# Substitutions in an antibody Fv against a PTS system EIIB component

The target is the EIIB component of a PTS system: MKKILLCCAAGMSTSMVVQRMEKAAKEKNIAVEIDAVGLEEFSEQISGCDCCLLGPQIKYKLADFAPLAGKLNKPIAVINMMDYGMMNGEKILAEAISMIENARIAQ

The starting Fv, with its heavy chain (HC) and light chain (LC) each numbered sequentially: VH: QVQLVQSGAEVKKPGASVKVSCKAFGYNFLDSFIHWVRQAPGQGLEWVGWILPDLGSTRYAQKFQGRVTMTRDTSISTAYMELSRLRSDDTAVYYCARNDLFGGLRLDSWGQGTMVTVSS VL: DIQMTQSPSSVSASVGDRVTIACQASQYIDDFLNWYQQRPGKAPQLLIYKATSLQSGVPSRFSGSGSGTDFTLTINSLQPEDFATYYCQQNDDGVFTFGGGTKLEIK

The predicted pose of the binder on its target:
Amino acid sequence: MKKILLCCAAGMSTSMVVQRMEKAAKEKNIAVEIDAVGLEEFSEQISGCDCCLLGPQIKYKLADFAPLAGKLNKPIAVINMMDYGMMNGEKILAEAISMIENARIAQ
Amino acid sequence: QVQLVQSGAEVKKPGASVKVSCKAFGYNFLDSFIHWVRQAPGQGLEWVGWILPDLGSTRYAQKFQGRVTMTRDTSISTAYMELSRLRSDDTAVYYCARNDLFGGLRLDSWGQGTMVTVSS
Amino acid sequence: DIQMTQSPSSVSASVGDRVTIACQASQYIDDFLNWYQQRPGKAPQLLIYKATSLQSGVPSRFSGSGSGTDFTLTINSLQPEDFATYYCQQNDDGVFTFGGGTKLEIK
């Protein structure tokens, strides 16, 4: 089970992105749990997840969040703006899986 | 208020090119896709493609690949669609429409349309 | 590319009637389907997004239903301004596709 934290501004697009990622995971038989949270939940939630993806609306928070994620050995990245806007759940999921796998190898 | 204002009607001969503009008001131009959709007289809506102004990235319907070019000028919040090697069946109203990057894959604001007539 | 089939291609109805318009996708598209209204000589306007969500400012007599491949737009208690052409639209992998349209005419 891979646990992905998606940190975004509130809105319809976040739930649609999660829906498209879950569809891609089901089609590929990948066990995932995706939790979408706002900025205020990041610090509390990151320790229970394998990676964090930031929505492009809050890309400016990467500098603030990366040190916290780094202390916990949790990879963090901003979702590609085009993939987010077009709800390319397959690409977004693939990137999250790659981040998790690379972090596990480096440990 | 979000508003998209398009350039005026065009009359062209077969083999020519046309460039239609779409100026955006009332939102951050970089935070939305601009789609182009055309409608031939008496016909339905046909998607031509989109541009993401922030990145300049584009996607075109396969039918238009190689004939359409979408560009933008971010300094004046304006998107452009250029269609080359025009044929009589390119006669249509060409609309631009906004797809807010965070608004869930919907075309929530439309320009008034630009009539392009291709005649011999 | 996904094909969108609308039926009927036209329908005649009276003010006060209830009208149902169908849209069928050639492949599974979840609930990522939108409906647009186009009055004669006007640009299209968004009515419904994500199959069932009403766009801001759209009267409650409009409703959408369905998921997967079969979708329905319902107009309760038709008003004179509702005589227009209606289009469904879907997105898949960054490619948008419209249905052929349904023309709603006054009887």

All structures and binding effects here came from computation rather than measurement.

## HC CDR2, HC CDR3 and the neighboring loops

The first mutant combined HC L52->D with HC F102->E and was predicted to weaken binding greatly relative to the starting design. HC L52 had rested against target M82, while HC F102 had contacted target P56, Q57 and Y84 and made a backbone hydrogen bond to S13. The mutant could not be placed reliably on the target. Burying carboxylates where hydrophobic side chains had been was probably costly, though the effects of the two substitutions could not be separated.

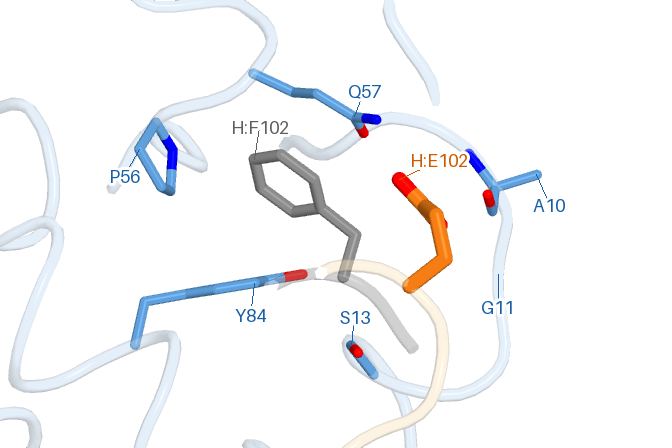
HC F102->E overlaid on the earlier pose near target S13, P56, Q57 and Y84, with the old side chain gray, the new one orange and target residues blue. Only one of the repeated predictions is pictured each time, with dashes for its possible hydrogen bonds; only those that persist from model to model count as bonds in the text.

With HC L52->W and LC N91->Y, computed binding went down sharply. The original residues had touched target M82 and made a backbone hydrogen bond to target R20, respectively. No dependable pose emerged for the mutant. Either large ring might have crowded its site.

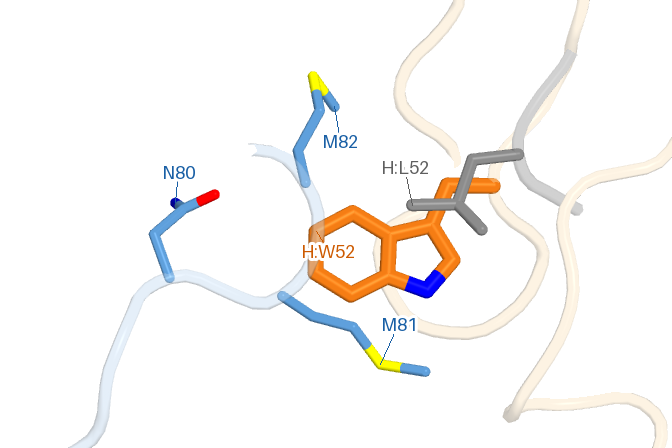
HC L52->W beside target N80, M81 and M82.

HC L105->E, on its own, was predicted to be strongly deleterious. The leucine had lain against target M86 and M87, and with glutamate the binding mode became uncertain. Methionine side chains offer a charge little compensation for the water it loses, so this position likely needed a nonpolar residue.

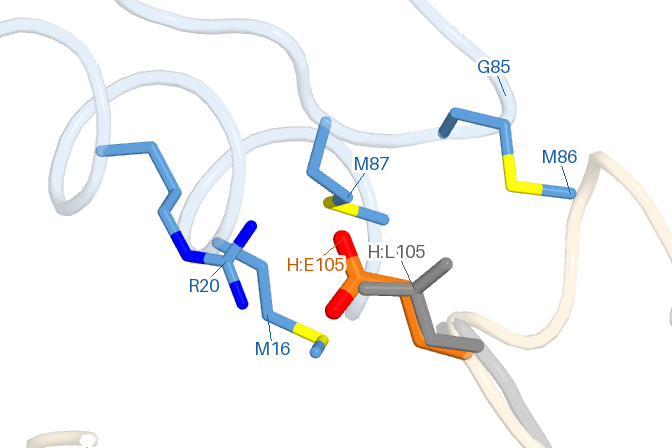
HC L105->E overlaid on the earlier pose, near target M16, M86 and M87.

Pairing HC D31->L with HC G104->M decreased predicted affinity by a wide margin. HC position 31 had no lasting target contact with either residue. HC G104 had made a backbone hydrogen bond to target S13, whereas the methionine lay against target M12, S13, M16 and M87. HC F102 and G103 lost their backbone bonds to S13 as well, suggesting that the new side chain gained its contacts by displacing the loop.

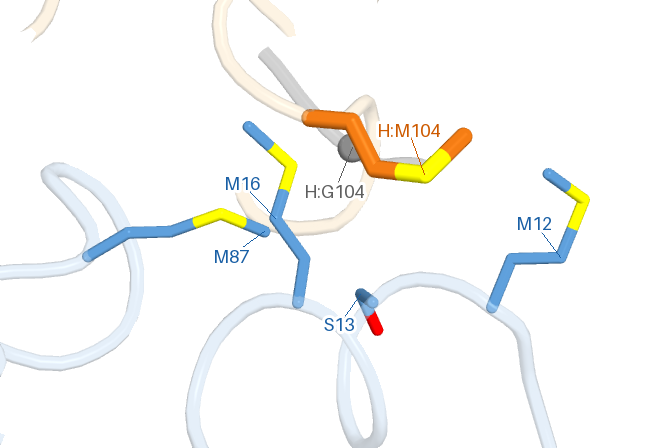
HC G104->M among target M12, S13, M16 and M87.

The single substitution HC L101->N was expected to reduce affinity severely. Leucine had covered target M81 and G85, and the asparagine mutant gave no trustworthy complex. Since the two residues are similar in size, the likely problem was a polar amide on a nonpolar patch.

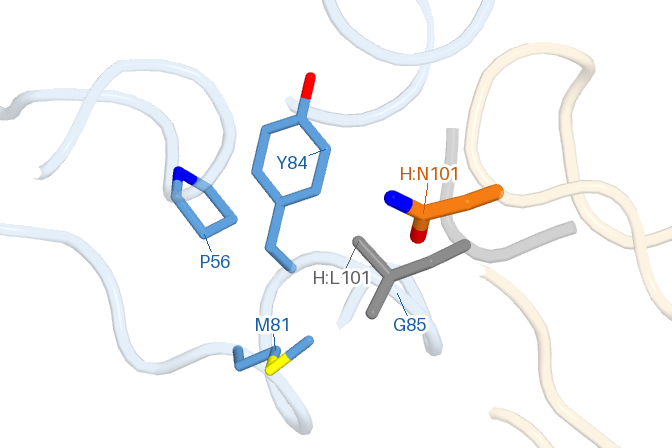
HC L101->N overlaid on the earlier pose, near target M81, Y84 and G85.

HC G104->L was predicted to weaken binding. The leucine touched target M12, S13 and M87, but HC positions 103 and 104 lost their backbone bonds to S13. The light chain's contacts changed too: LC D30 gained a salt bridge to target R20 and LC D93 a hydrogen bond to target N88, while LC F32 and K50 let go of target Q19. As with methionine, a bulky residue here seemed to disturb how the Fv sat.

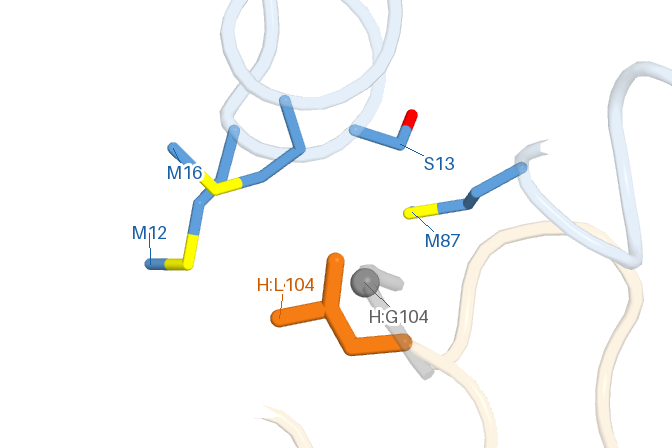
HC G104->L with target M12, S13, M16 and M87.

Predicted affinity increased with HC L52->F, which replaced the starting sequence as the best design so far. Leucine had reached only target M82, but the ring spanned M81 and M82, and HC S57 also came against M82. Meanwhile HC D54 lost contact with target M81, and HC G103 and G104 lost their backbone bonds to target S13. Aromatic rings pair well with methionine, which may have outweighed those losses. The S13 bonds were evidently dispensable here, so their loss alone probably did not explain the HC G104 results.

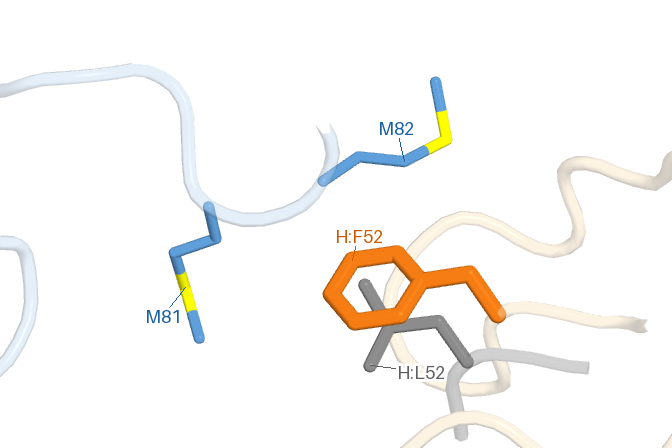
HC L52->F next to target M81 and M82.

On that background, HC N99->Q together with HC L101->V was predicted to be beneficial, and both were carried forward. HC N99 had only grazed target M86, whereas glutamine, one methylene longer, hydrogen bonded to the backbone of target G85. Valine kept leucine's contacts with target M81 and G85. Elsewhere, LC N91 lost its bond to target R20, while LC D92 gained a backbone hydrogen bond to R20 and salt bridges with R20 and target K23. The new polar contacts plausibly helped, but neither substitution was tested alone.

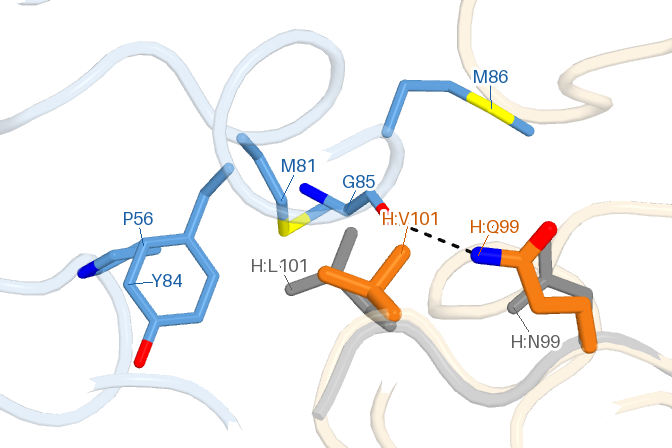
HC N99->Q and HC L101->V near target M81, Y84, G85 and M86.

The reversion HC F52->L was predicted to be neutral, and phenylalanine stayed in the best design so far. Leucine again touched only target M82, while HC D31 picked up target M81. Contacts disappeared between HC S57 and target M82, HC V101 and target G85, and LC K50 and target M12. These shifts did not clearly explain why the ring mattered less in this background.

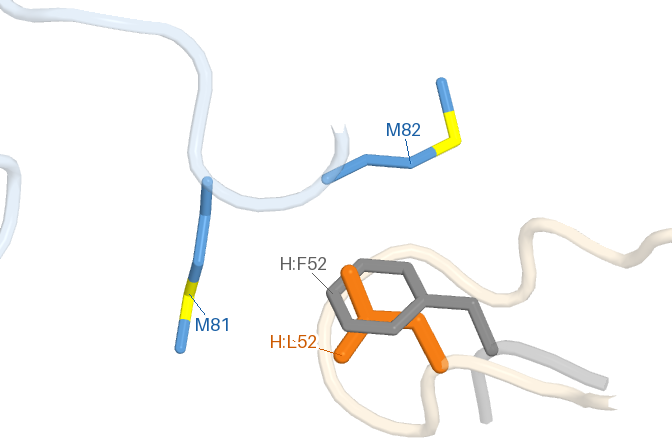
HC F52->L beside target M81 and M82.

## LC CDR3 opposite target R20 and K23

Computed binding went down with LC D92->Y. Tyrosine kept the backbone hydrogen bond to target R20 and leaned against target K23, but the aspartate's salt bridges to both were gone. This basic patch appeared to prefer a complementary charge to extra aromatic surface.

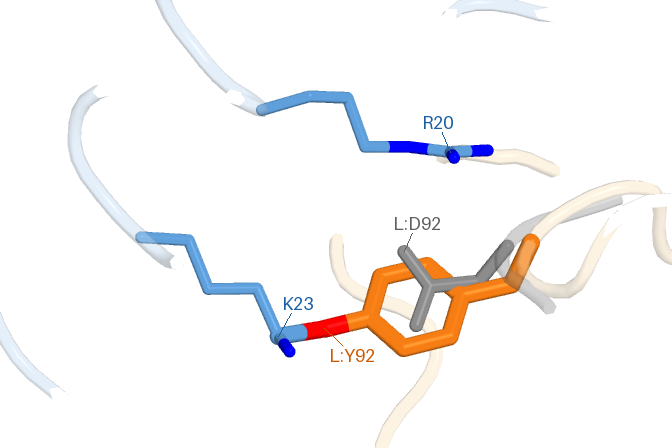
LC D92->Y facing target R20 and K23.

## The HC loops around target M81 to M87

The mutant carrying HC V101->T and HC L105->F was predicted to be highly deleterious. Threonine kept target M81, traded G85 for Y84 and made a backbone hydrogen bond to S13. HC L105 had by now been touching target M16, M86 and M87; phenylalanine lost M86 but added S13, V17, Y84 and G85. HC F102, HC G103 and LC F32 also gained contacts, while LC D92 lost its backbone bond to target R20 and its salt bridge to K23. Despite the broader contact, an oversized ring or a hydroxyl on a nonpolar patch may have spoiled the fit.

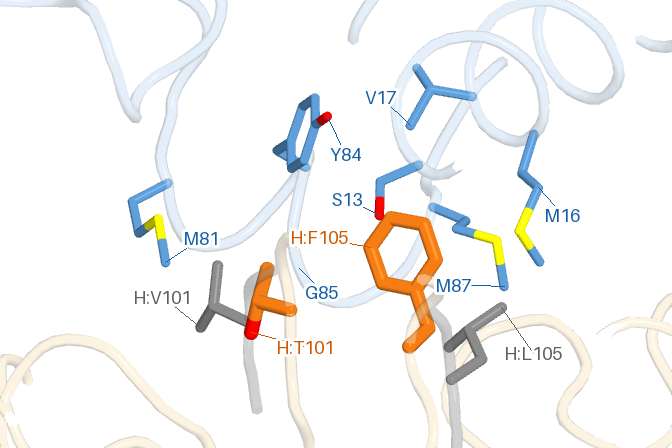
HC V101->T and HC L105->F among target S13, M16, M81, Y84 and M87.

Predicted affinity decreased steeply when HC S57->G was combined with HC L105->E. The serine had touched target M82, and the leucine had sat among target M16, M86 and M87. No reliable complex was obtained. HC L105->E alone had behaved the same way earlier, so it was probably sufficient here, and the glycine's effect remained unknown.

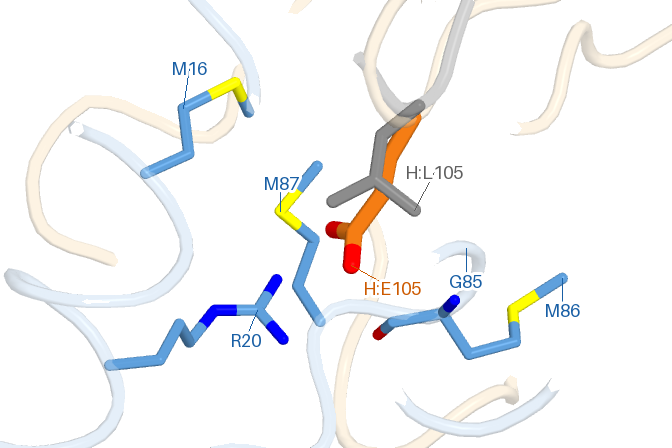
HC L105->E superimposed on the earlier pose, with target M16, R20, M86 and M87.

HC S57->D left computed binding about unchanged and was not kept. Aspartate touched target M82 just as serine had. This position may have been exposed enough for a carboxylate to stay hydrated.

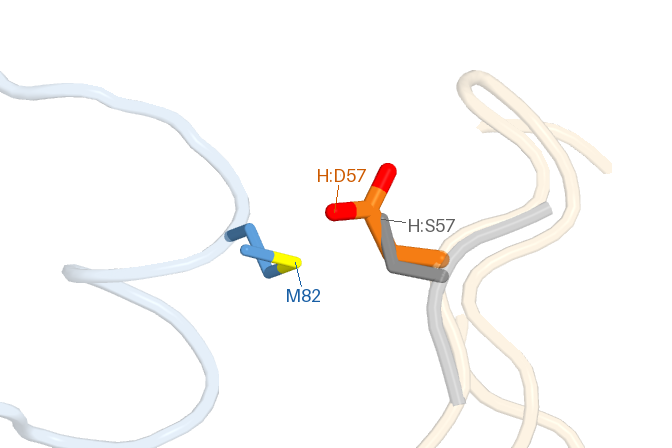
HC S57->D alongside target M82.

For HC F102->M, predicted affinity held roughly steady, and phenylalanine was retained. Methionine preserved the contacts with target Q57 and Y84, though it lost P56 and the backbone bond to S13. A flexible hydrophobic side chain could apparently stand in for the ring.

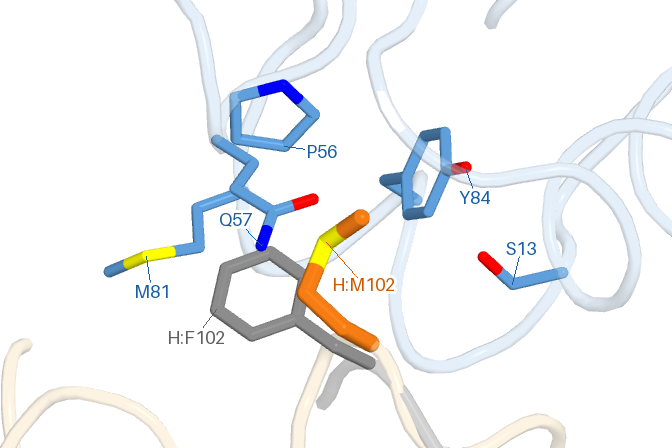
HC F102->M near target S13, P56, Q57 and Y84.

## The loops around target R20 and M86

LC N91->E was expected to enhance affinity, and this mutant became the best design so far. Asparagine had made a backbone hydrogen bond to target R20 in the starting design, whereas glutamate formed a salt bridge with it. LC D92 gave up its backbone bond to R20 and its salt bridges to R20 and target K23. The contacts alone did not explain why this trade paid off, but glutamate may have presented its charge to the arginine in a better geometry.

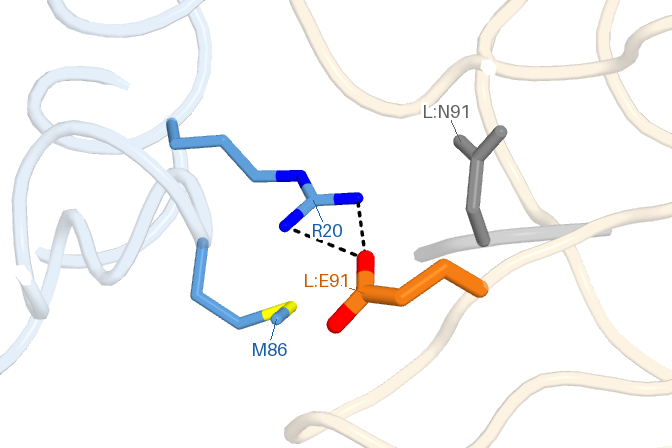
LC N91->E with target R20 and M86.

HC F33->L plus HC Q99->L was predicted to weaken binding drastically. HC F33 had spanned target M82, G85 and M86, and HC Q99 had hydrogen bonded to the G85 backbone. The mutant had no well-defined pose. A leucine side chain offers neither a broad aromatic face nor a hydrogen bond, so either substitution could have been responsible.

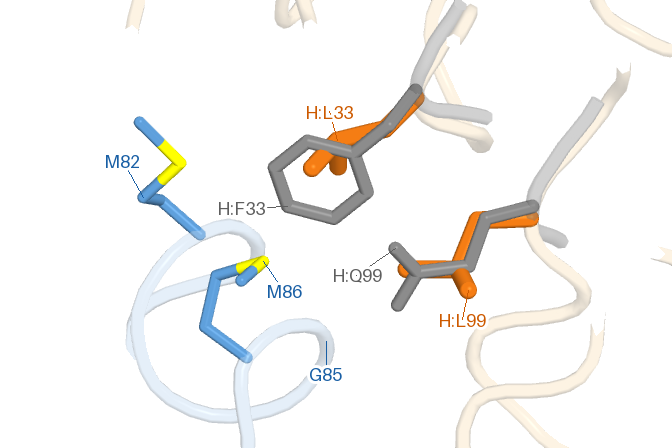
HC F33->L and HC Q99->L near target M82, G85 and M86.

## The interface as a whole

The best design overall carried HC L52->F, HC N99->Q, HC L101->V and LC N91->E. Its interface was modelled with confidence, and its predicted affinity was far higher than that of the starting design.

Its sequence: VH: QVQLVQSGAEVKKPGASVKVSCKAFGYNFLDSFIHWVRQAPGQGLEWVGWIFPDLGSTRYAQKFQGRVTMTRDTSISTAYMELSRLRSDDTAVYYCARQDVFGGLRLDSWGQGTMVTVSS VL: DIQMTQSPSSVSASVGDRVTIACQASQYIDDFLNWYQQRPGKAPQLLIYKATSLQSGVPSRFSGSGSGTDFTLTINSLQPEDFATYYCQQEDDGVFTFGGGTKLEIK

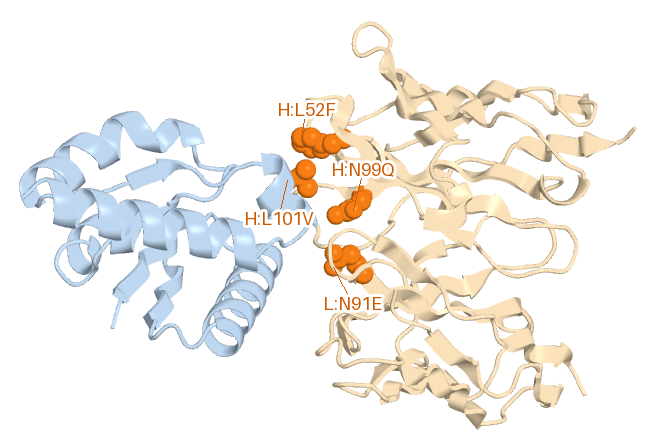
The whole final complex, with the target pale blue, the binder pale orange and the side chains that differ from the start as orange spheres.

The predictions favored a binder that covered the target's methionine-rich surface with well-fitted nonpolar side chains. The aromatics HC F33, W50 and F52 and LC F96 together covered target M81, M82 and M86, although leucine did about as well at HC 52 in a later background. HC 101 suited valine or leucine, HC 102 phenylalanine or methionine, and HC 105 a leucine among target M16, M86 and M87. LC D31, F32, Y49 and K50 met the target between M12 and R20 but were never varied.

The favored polar residues had specific partners: glutamine at HC 99 reaching the target G85 backbone, and acidic residues at LC 91 and 92 near target R20 and K23, with LC E91 holding the final salt bridge to R20.

The predictions argued against glutamate at HC 105, asparagine at HC 101, a bulky replacement for HC G104 and tyrosine at LC 92. Acids at HC 52 and 102, larger rings at HC 52, HC 105 and LC 91, threonine at HC 101, and leucines at HC 33 and 99 also deserve caution, though each was tested only alongside another substitution.